# Reshaping a nanobody against a DUF4864 protein

A lone arginine supplies the only charged side chain in a binding site otherwise made of hydrophobic and neutral polar residues. The site spans helices, strands and a loop of a DUF4864 domain-containing protein from Rhodobacterales, and the binder is a nanobody of 117 residues. All structures and binding effects described here are computed predictions; none comes from measurement.

Target sequence: MRMMVTFGLVAALAVATLGTPAKAQKEPITGVIGAQIEAFQANDMGTAFGFASPNIRALFGTPERFATMVEQGYPMVWRPADVRYLELREVAGNLWQRVMVTDADGDIHMLDYQMIETEAGWKINAVQLIKAPGANV

Starting nanobody: EVQLVESGGGLVQPGGSLRLSCVGSGRTSSILFRGWYRQAPGQEPEFLARILFENFKEYADSVKGRFTISRDLAKSTVYLQMDYLKPEDTAVYYCNAILLGTFEEAWGQGTQVTVSS

Computed backbone of the complex, before any changes:
Amino acid sequence: MRMMVTFGLVAALAVATLGTPAKAQKEPITGVIGAQIEAFQANDMGTAFGFASPNIRALFGTPERFATMVEQGYPMVWRPADVRYLELREVAGNLWQRVMVTDADGDIHMLDYQMIETEAGWKINAVQLIKAPGANV
Amino acid sequence: EVQLVESGGGLVQPGGSLRLSCVGSGRTSSILFRGWYRQAPGQEPEFLARILFENFKEYADSVKGRFTISRDLAKSTVYLQMDYLKPEDTAVYYCNAILLGTFEEAWGQGTQVTVSS
Repeated sequence: MRMMVTFGLVAALAVATLGTPAKAQKEPITGVIGAQIEAFQANDMGTAFGFASPNIRALFGTPERFATMVEQGYPMVWRPADVRYLELREVAGNLWQRVMVTDADGDIHMLDYQMIETEAGWKINAVQLIKAPGANV
Repeated sequence: EVQLVESGGGLVQPGGSLRLSCVGSGRTSSILFRGWYRQAPGQEPEFLARILFENFKEYADSVKGRFTISRDLAKSTVYLQMDYLKPEDTAVYYCNAILLGTFEEAWGQGTQVTVSS
């Protein structure tokens, strides 16, 4: 009676967690990335900082320091001319959204956004710029 | 996997200068921040400085104005220039890295700095 119910619940939970499709998570994830970019364009650094993960918020401390980092280190997402969302992938238990950005000069950049789900929704935990071999900066 | 190796420590007189180097190897593209800490015997480790970009640096108040962090990406190397050294700067100096995505820390083996007449 109780042992059979316990086994069924454990097995069902394990199967359910493995079956969640990445496609169902993509719209909330790209929504967060897009909303952060819109916040940068609107000079709303408090909102932009709110989309950063707890680790990123702790690391930078204030919206102003975070915004300075983004403007100086990732200018292509500070004021993009166009944003295109490519594949969402799971790598070692982490979700990575590939994003193609066209900057204001028309140059194309490829970025990978690591996304984590928190009690407050999806958050941006890392952004990796994909650069050509030998690039320095 | 990131490996960090410090060098440049040694014995220096009060008021002197040293430049520490930290060479990274392995998956160095996974590094978000690089930094320096020190630990004197019987003390907790003390944060000194960290760098993300040349225009994005932080310093502990105890060393601000005397220590300068910099980097050379082509050599995967971070430097700590230490000027106006005092006996209280005597410690083992460690470099570290905070890794992208995981926020795990990688640490070097340490290099001894001794400020004494």

Numbering runs sequentially along each chain, rather than following an antibody scheme. In the starting model, the binder's Phe33, in CDR1, rests on target Leu59 and Phe60. CDR2 lies against the target's helical surface from Phe60 to Gly73, including that arginine, Arg65. CDR3 reaches both helix and strand residues.

Every change is made in the binder. Each mutant is compared with the parent sequence, meaning the best design so far.

## Glutamate 58 to aspartate and isoleucine 98 to serine

With Asp58 and Ser98, interaction with the target is predicted to be disfavoured. In the parent, Glu58 of CDR2 lies against target Arg65 and forms a salt bridge with it, while Ile98 of CDR3 grazes target Leu59. Aspartate keeps the charge but shortens its reach, and serine gives up hydrophobic surface. Either could be responsible, and the mutant cannot be placed reliably on the target.

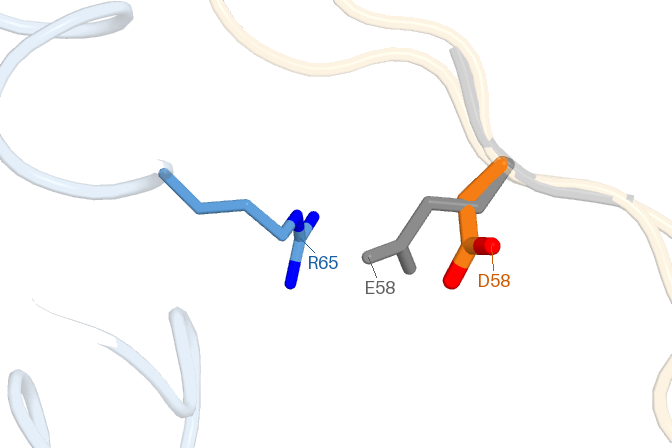
Glutamate 58 to aspartate near target Arg65, overlaid on the parent's pose, with the old side chain gray, the new one orange and target residues blue. Each close-up shows one of several predicted models, with close polar atoms joined by dashes; the text goes by what most predictions agree on, which may be fewer bonds.

## Glycine 101 to serine

In the prediction, Ser101 appears to impair binding. The parent's Gly101, in CDR3, makes a backbone hydrogen bond to target Asn125. Serine has the same backbone groups, so that contact alone does not explain the result, and the mutant's position on the target is uncertain.

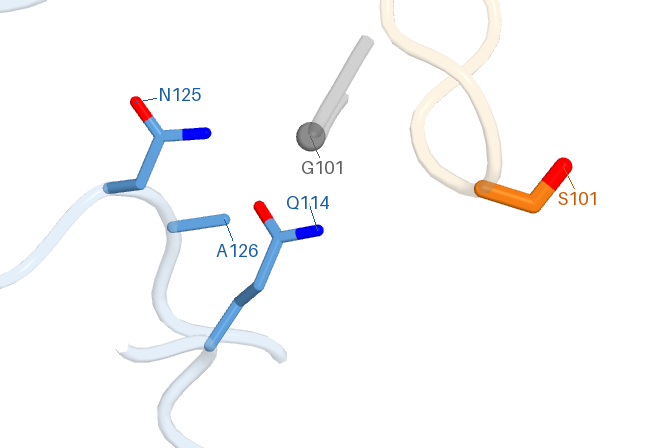
Glycine 101 to serine, overlaid on the parent's pose, with target Gln114, Asn125 and Ala126.

## Serine 29 to threonine and phenylalanine 56 to histidine

With Thr29 and His56, affinity is estimated to be lower than the parent's. Ser29 of CDR1 only brushes target Gln128, whereas Phe56 of CDR2 sits against target Phe60 and Met69. The smaller, more polar histidine ring may suit these hydrophobic partners poorly, but the two changes are not separated and no dependable pose emerges.

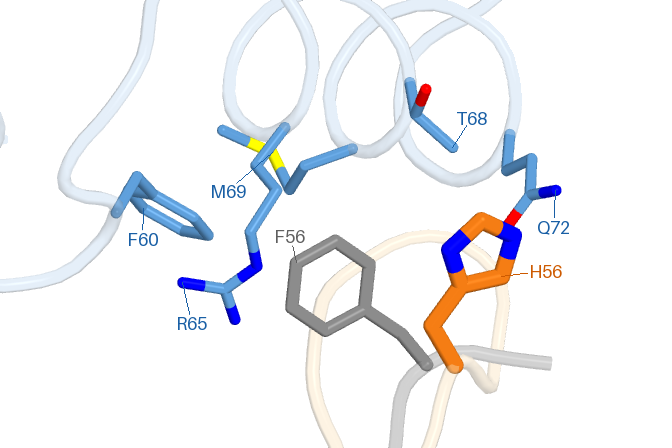
Phenylalanine 56 to histidine, overlaid on the parent's pose, with target Phe60, Arg65, Thr68, Met69 and Gln72.

## Phenylalanine 56 to leucine

Carrying Leu56, the binder is expected to bind the target less readily. Leucine preserves hydrophobic character but removes the flat ring that meets target Phe60 and Met69. Although the new contacts are uncertain, this single change suggests that the position needs phenylalanine's size or shape as well as its hydrophobicity.

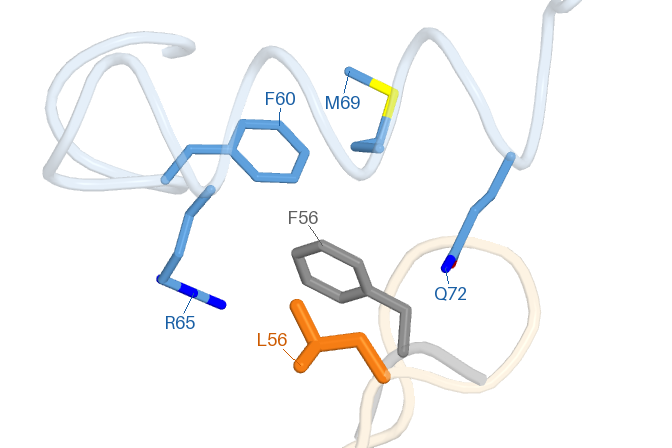
Phenylalanine 56 to leucine, overlaid on the parent's pose, with target Phe60, Arg65, Met69 and Gln72.

## Leucine 100 to glycine

When Gly100 is introduced, the predicted complex is weaker. The parent's Leu100, in CDR3, covers target strand residues Ala126 and Gln128. Glycine removes that side chain and makes the loop more flexible, either of which may explain why the mutant finds no convincing placement.

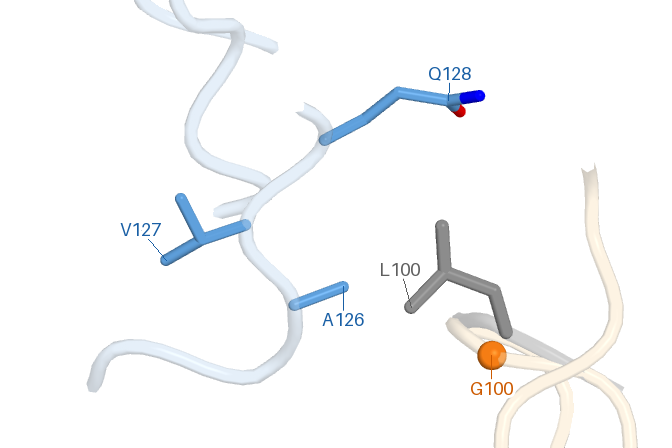
Leucine 100 to glycine, overlaid on the parent's pose, with target Ala126, Val127 and Gln128.

## Leucine 32 to phenylalanine and glycine 101 to threonine

Against the target, Phe32 and Thr101 make for a far better predicted binder. In CDR1, Leu32 scarcely reaches target Leu59, but the larger Phe32 settles against target Ile56, Leu59 and Phe60, plausibly filling out a hydrophobic patch. Thr101 keeps the backbone hydrogen bond to target Asn125 and adds contact with target Trp96 and Gln114. This comparison cannot divide the credit. The double mutant becomes the parent sequence.

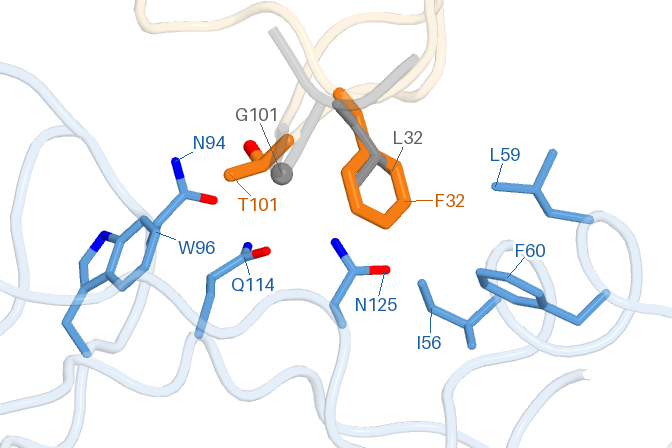
Leucine 32 to phenylalanine and glycine 101 to threonine, with target Ile56, Leu59, Phe60, Trp96, Gln114 and Asn125.

## Asparagine 55 to threonine and threonine 101 to glutamine

With Thr55 and Gln101, interaction is predicted to be favoured. In CDR2, the binder's Asn55 simply leans on target Gln72, whereas Thr55 forms a hydrogen bond to that residue's backbone. Gln101 keeps the same partners as Thr101.

Nearby, binder Leu52 gains contact with target Tyr74 and binder Phe56 with target Gln72, while binder Phe53 loses contact with target Met69. The new hydrogen bond may help seat CDR2, though neither change is tested alone. Both are carried forward.

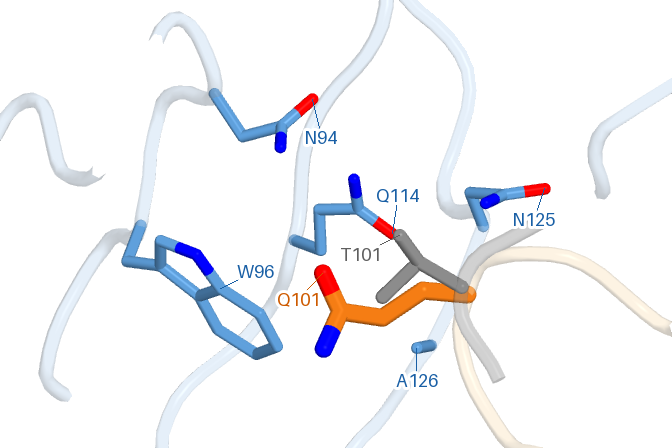
Threonine 101 to glutamine, with target Asn94, Trp96, Gln114, Asn125 and Ala126.

## Phenylalanine 32 to tyrosine and leucine 52 to phenylalanine

In the model, Tyr32 and Phe52 appear to impair binding severely. The parent's Phe32 now touches target Leu59, Phe60 and Tyr74, and its Leu52 touches target Met69 and Tyr74. A hydroxyl may be costly in the first hydrophobic setting, or a ring too bulky in the second. Without a trustworthy pose, the cause remains open.

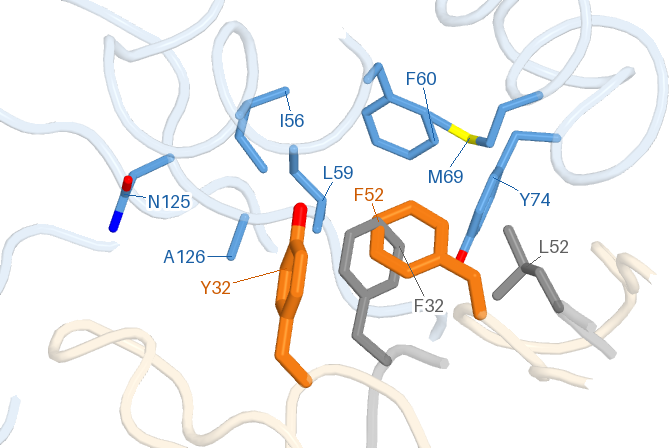
Phenylalanine 32 to tyrosine and leucine 52 to phenylalanine, with target Ile56, Leu59, Phe60, Met69 and Tyr74.

## Phenylalanine 53 to arginine and phenylalanine 103 to alanine

With Arg53 and Ala103, affinity is estimated to be far below the parent's. Phe53 of CDR2 lies on target Gly73, Tyr74 and Leu129. Arginine keeps Gly73 and Tyr74 as partners and hydrogen-bonds to the Gly73 backbone, but loses Leu129. In CDR3, Phe103 covers target Asn55, Ile56 and Leu59, whereas alanine makes no lasting contact. The added hydrogen bond seems unable to repay the combined loss of aromatic packing.

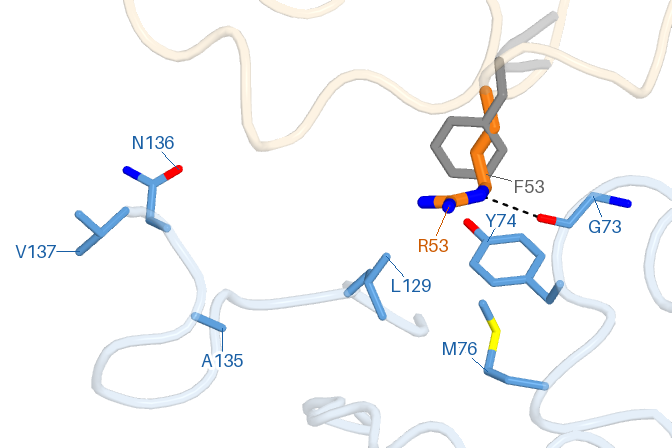
Phenylalanine 53 to arginine, with target Gly73, Tyr74, Met76 and Leu129.

## Isoleucine 98 to phenylalanine

Given Phe98, the binder is predicted to bind much less readily. Ile98 makes only glancing contact with target Leu59, but light contact need not mean spare room. The ring may crowd the interface or disturb the base of CDR3; the mutant's pose is too uncertain to tell.

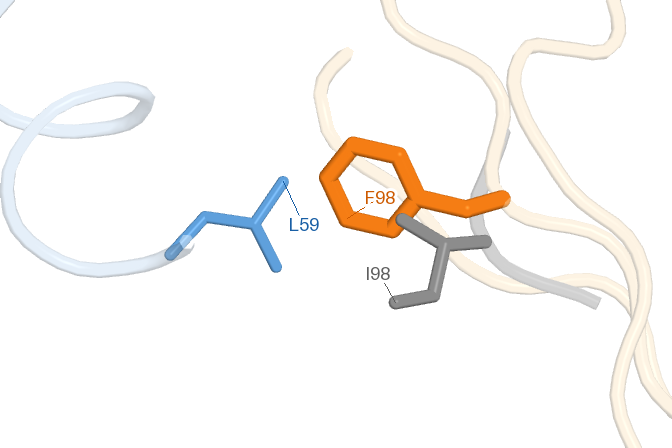
Isoleucine 98 to phenylalanine, with target Leu59.

## Threonine 55 to phenylalanine and glutamate 58 to arginine

When Phe55 and Arg58 are introduced, the computed complex is much weaker. Phenylalanine has no hydroxyl to offer the backbone of target Gln72, and arginine replaces the salt-bridge partner of target Arg65 with a like charge. Both are plausible penalties, but no reliable pose is available to distinguish them.

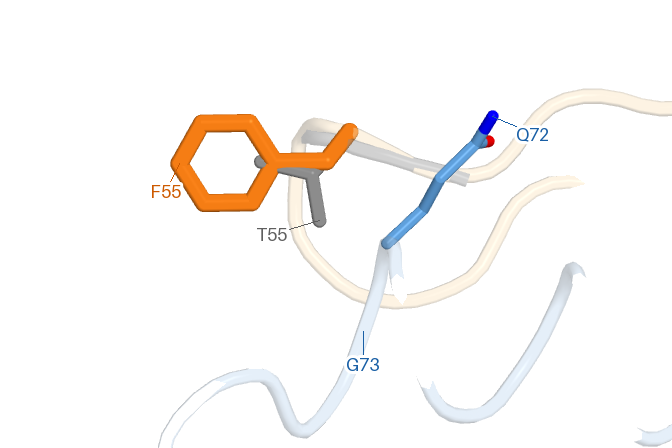
Threonine 55 to phenylalanine, overlaid on the parent's pose, with target Gln72 and Gly73.

## Leucine 52 to phenylalanine and phenylalanine 56 to valine

Phe52 and Val56 make for a far worse predicted binder. The parent's Phe56 now spans target Phe60, Thr68, Met69 and Gln72, and its Leu52 also meets target Met69. The mutant, which has no well-defined placement, effectively moves a ring from one position to the other. The distribution of hydrophobic bulk seems to matter, not just its amount.

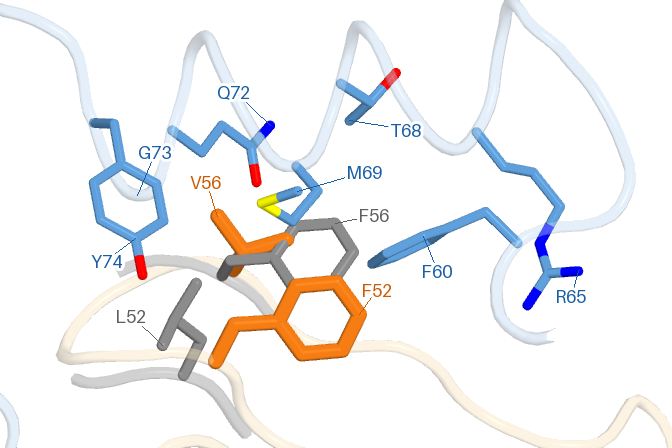
Leucine 52 to phenylalanine and phenylalanine 56 to valine, overlaid on the parent's pose, with target Phe60, Thr68, Met69, Gln72 and Tyr74.

## Leucine 100 to asparagine and phenylalanine 103 to threonine

With Asn100 and Thr103, interaction is predicted to be strongly disfavoured. In this parent, Leu100 only skims target Ala126 and Val127, while Phe103 rests on target Asn55, Ile56 and Leu59. Making both side chains polar probably strips useful hydrophobic surface from CDR3, although the new contacts cannot be established.

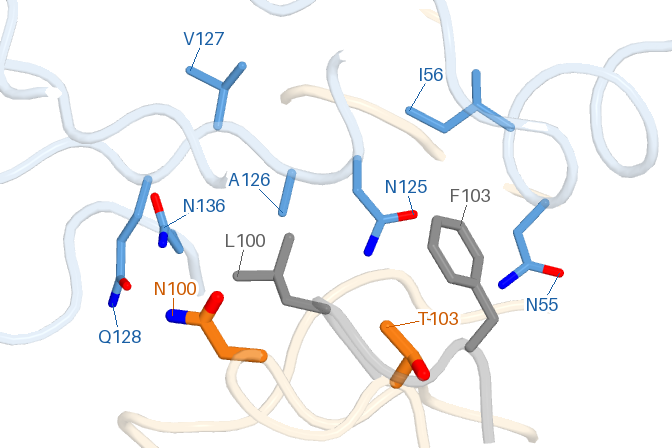
Leucine 100 to asparagine and phenylalanine 103 to threonine, overlaid on the parent's pose, with target Asn55, Ile56, Ala126, Val127 and Gln128.

## Leucine 52 to arginine and glutamate 58 to aspartate

In the prediction, Arg52 and Asp58 appear to impair binding greatly. Arginine puts a charge where leucine meets target Met69 and Tyr74, and aspartate shortens the side chain that pairs with target Arg65. Either may be to blame, and the binder cannot be positioned with confidence.

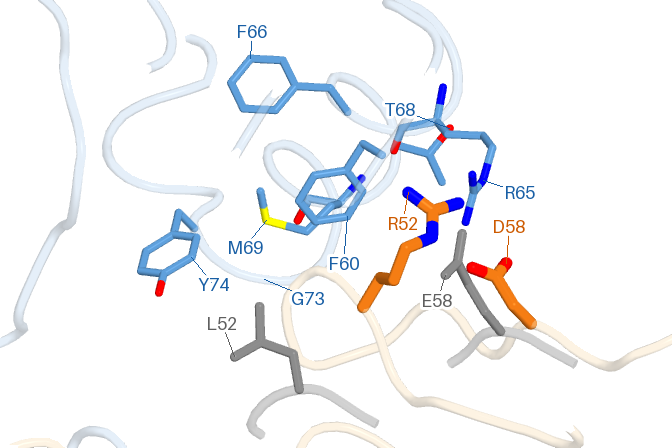
Leucine 52 to arginine and glutamate 58 to aspartate, overlaid on the parent's pose, with target Phe60, Arg65, Met69 and Tyr74.

## Glutamine 101 to glycine

With Gly101, affinity is estimated to be higher than the parent's. The backbone hydrogen bond to target Asn125 survives, while the contacts with target Trp96 and Gln114 disappear, as does that between binder Phe103 and target Leu59. Lost contacts do not explain a gain. Perhaps glycine lets the loop adopt a less strained shape, which would also fit the serine result. This mutant, with the original residue restored, becomes the parent sequence.

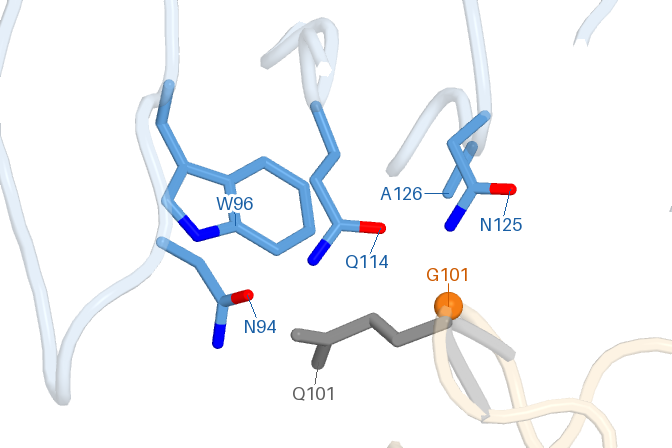
Glutamine 101 to glycine, with target Asn94, Trp96, Gln114, Asn125 and Ala126.

## Threonine 55 to tyrosine and phenylalanine 56 to leucine

Bearing Tyr55 and Leu56, the binder is expected to bind far less readily, and its pose is unresolved. Tyrosine's hydroxyl sits much farther out than threonine's and may miss the backbone of target Gln72. Leucine again removes the ring lying on target Phe60 and Met69, a change already unfavourable alone in the starting design.

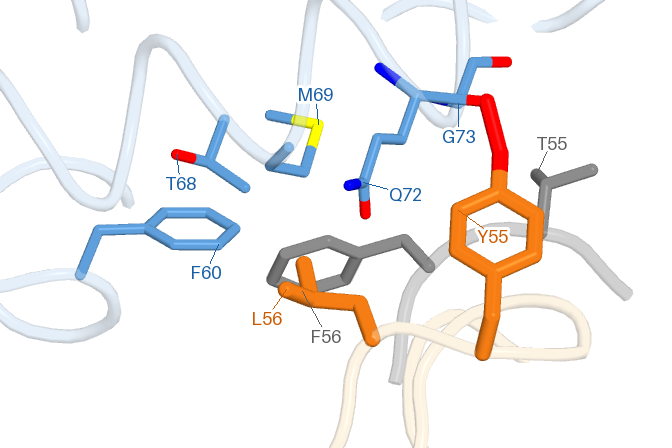
Threonine 55 to tyrosine and phenylalanine 56 to leucine, overlaid on the parent's pose, with target Phe60, Thr68, Met69, Gln72 and Gly73.

## Leucine 52 to valine and threonine 55 to proline

When Val52 and Pro55 are introduced, the modelled complex is much weaker. Valine may fall short of target Met69 and Tyr74. Proline cannot donate a hydrogen bond to target Gln72 and constrains the CDR2 backbone. With no credible pose, their contributions remain unknown.

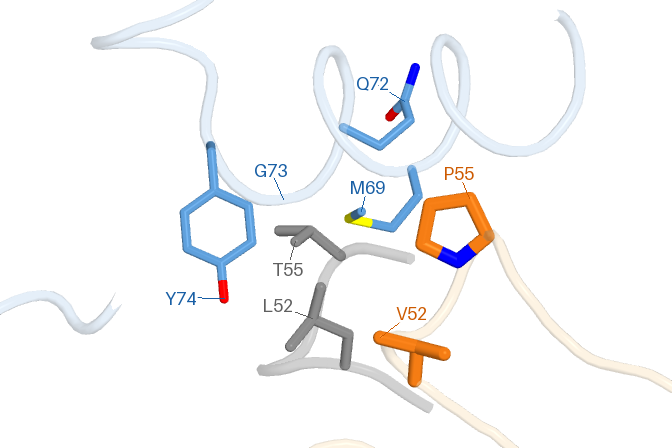
Leucine 52 to valine and threonine 55 to proline, overlaid on the parent's pose, with target Met69, Gln72, Gly73 and Tyr74.

## The resulting design

The best design is the mutant that restores Gly101. It differs from the start only by leucine 32 to phenylalanine and asparagine 55 to threonine. Together these give far better predicted binding and a confidently modelled interface.

Final nanobody: EVQLVESGGGLVQPGGSLRLSCVGSGRTSSIFFRGWYRQAPGQEPEFLARILFETFKEYADSVKGRFTISRDLAKSTVYLQMDYLKPEDTAVYYCNAILLGTFEEAWGQGTQVTVSS

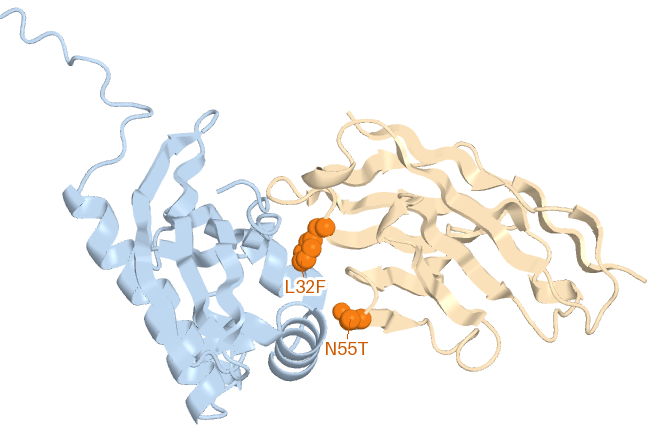
The whole final complex, with the target pale blue, the binder pale orange and the side chains that differ from the start as orange spheres.

## What this target wants from a binder

The predictions favour aromatic cover for the target's hydrophobic helical surface. Binder Phe32, Phe33 and Phe103 share the patch around target Ile56, Leu59 and Phe60. Binder Phe56 spans target Phe60, Thr68, Met69 and Gln72, where leucine is a poorer substitute. Binder Leu52 fits against target Met69 and Tyr74, and binder Phe53 extends to target Gly73, Tyr74 and Leu129.

The favoured polar contacts come from a small hydroxyl side chain, binder Thr55, at the backbone of target Gln72, and a long acidic one, binder Glu58, at target Arg65. That arginine also lies close to binder Arg50, a like-charge pairing that remains untested. Along the target's strand, the models prefer leucine at binder position 100, against Ala126 and Gln128, and glycine at 101, whose backbone bonds to Asn125.

The predictions argue against a ring at binder position 98, serine or glutamine at 101, and removing the side chain at 100. They also discourage shrinking the interface phenylalanines, adding polarity at hydrophobic contacts and replacing Leu52, Thr55 or Glu58, although most of that evidence comes from paired changes.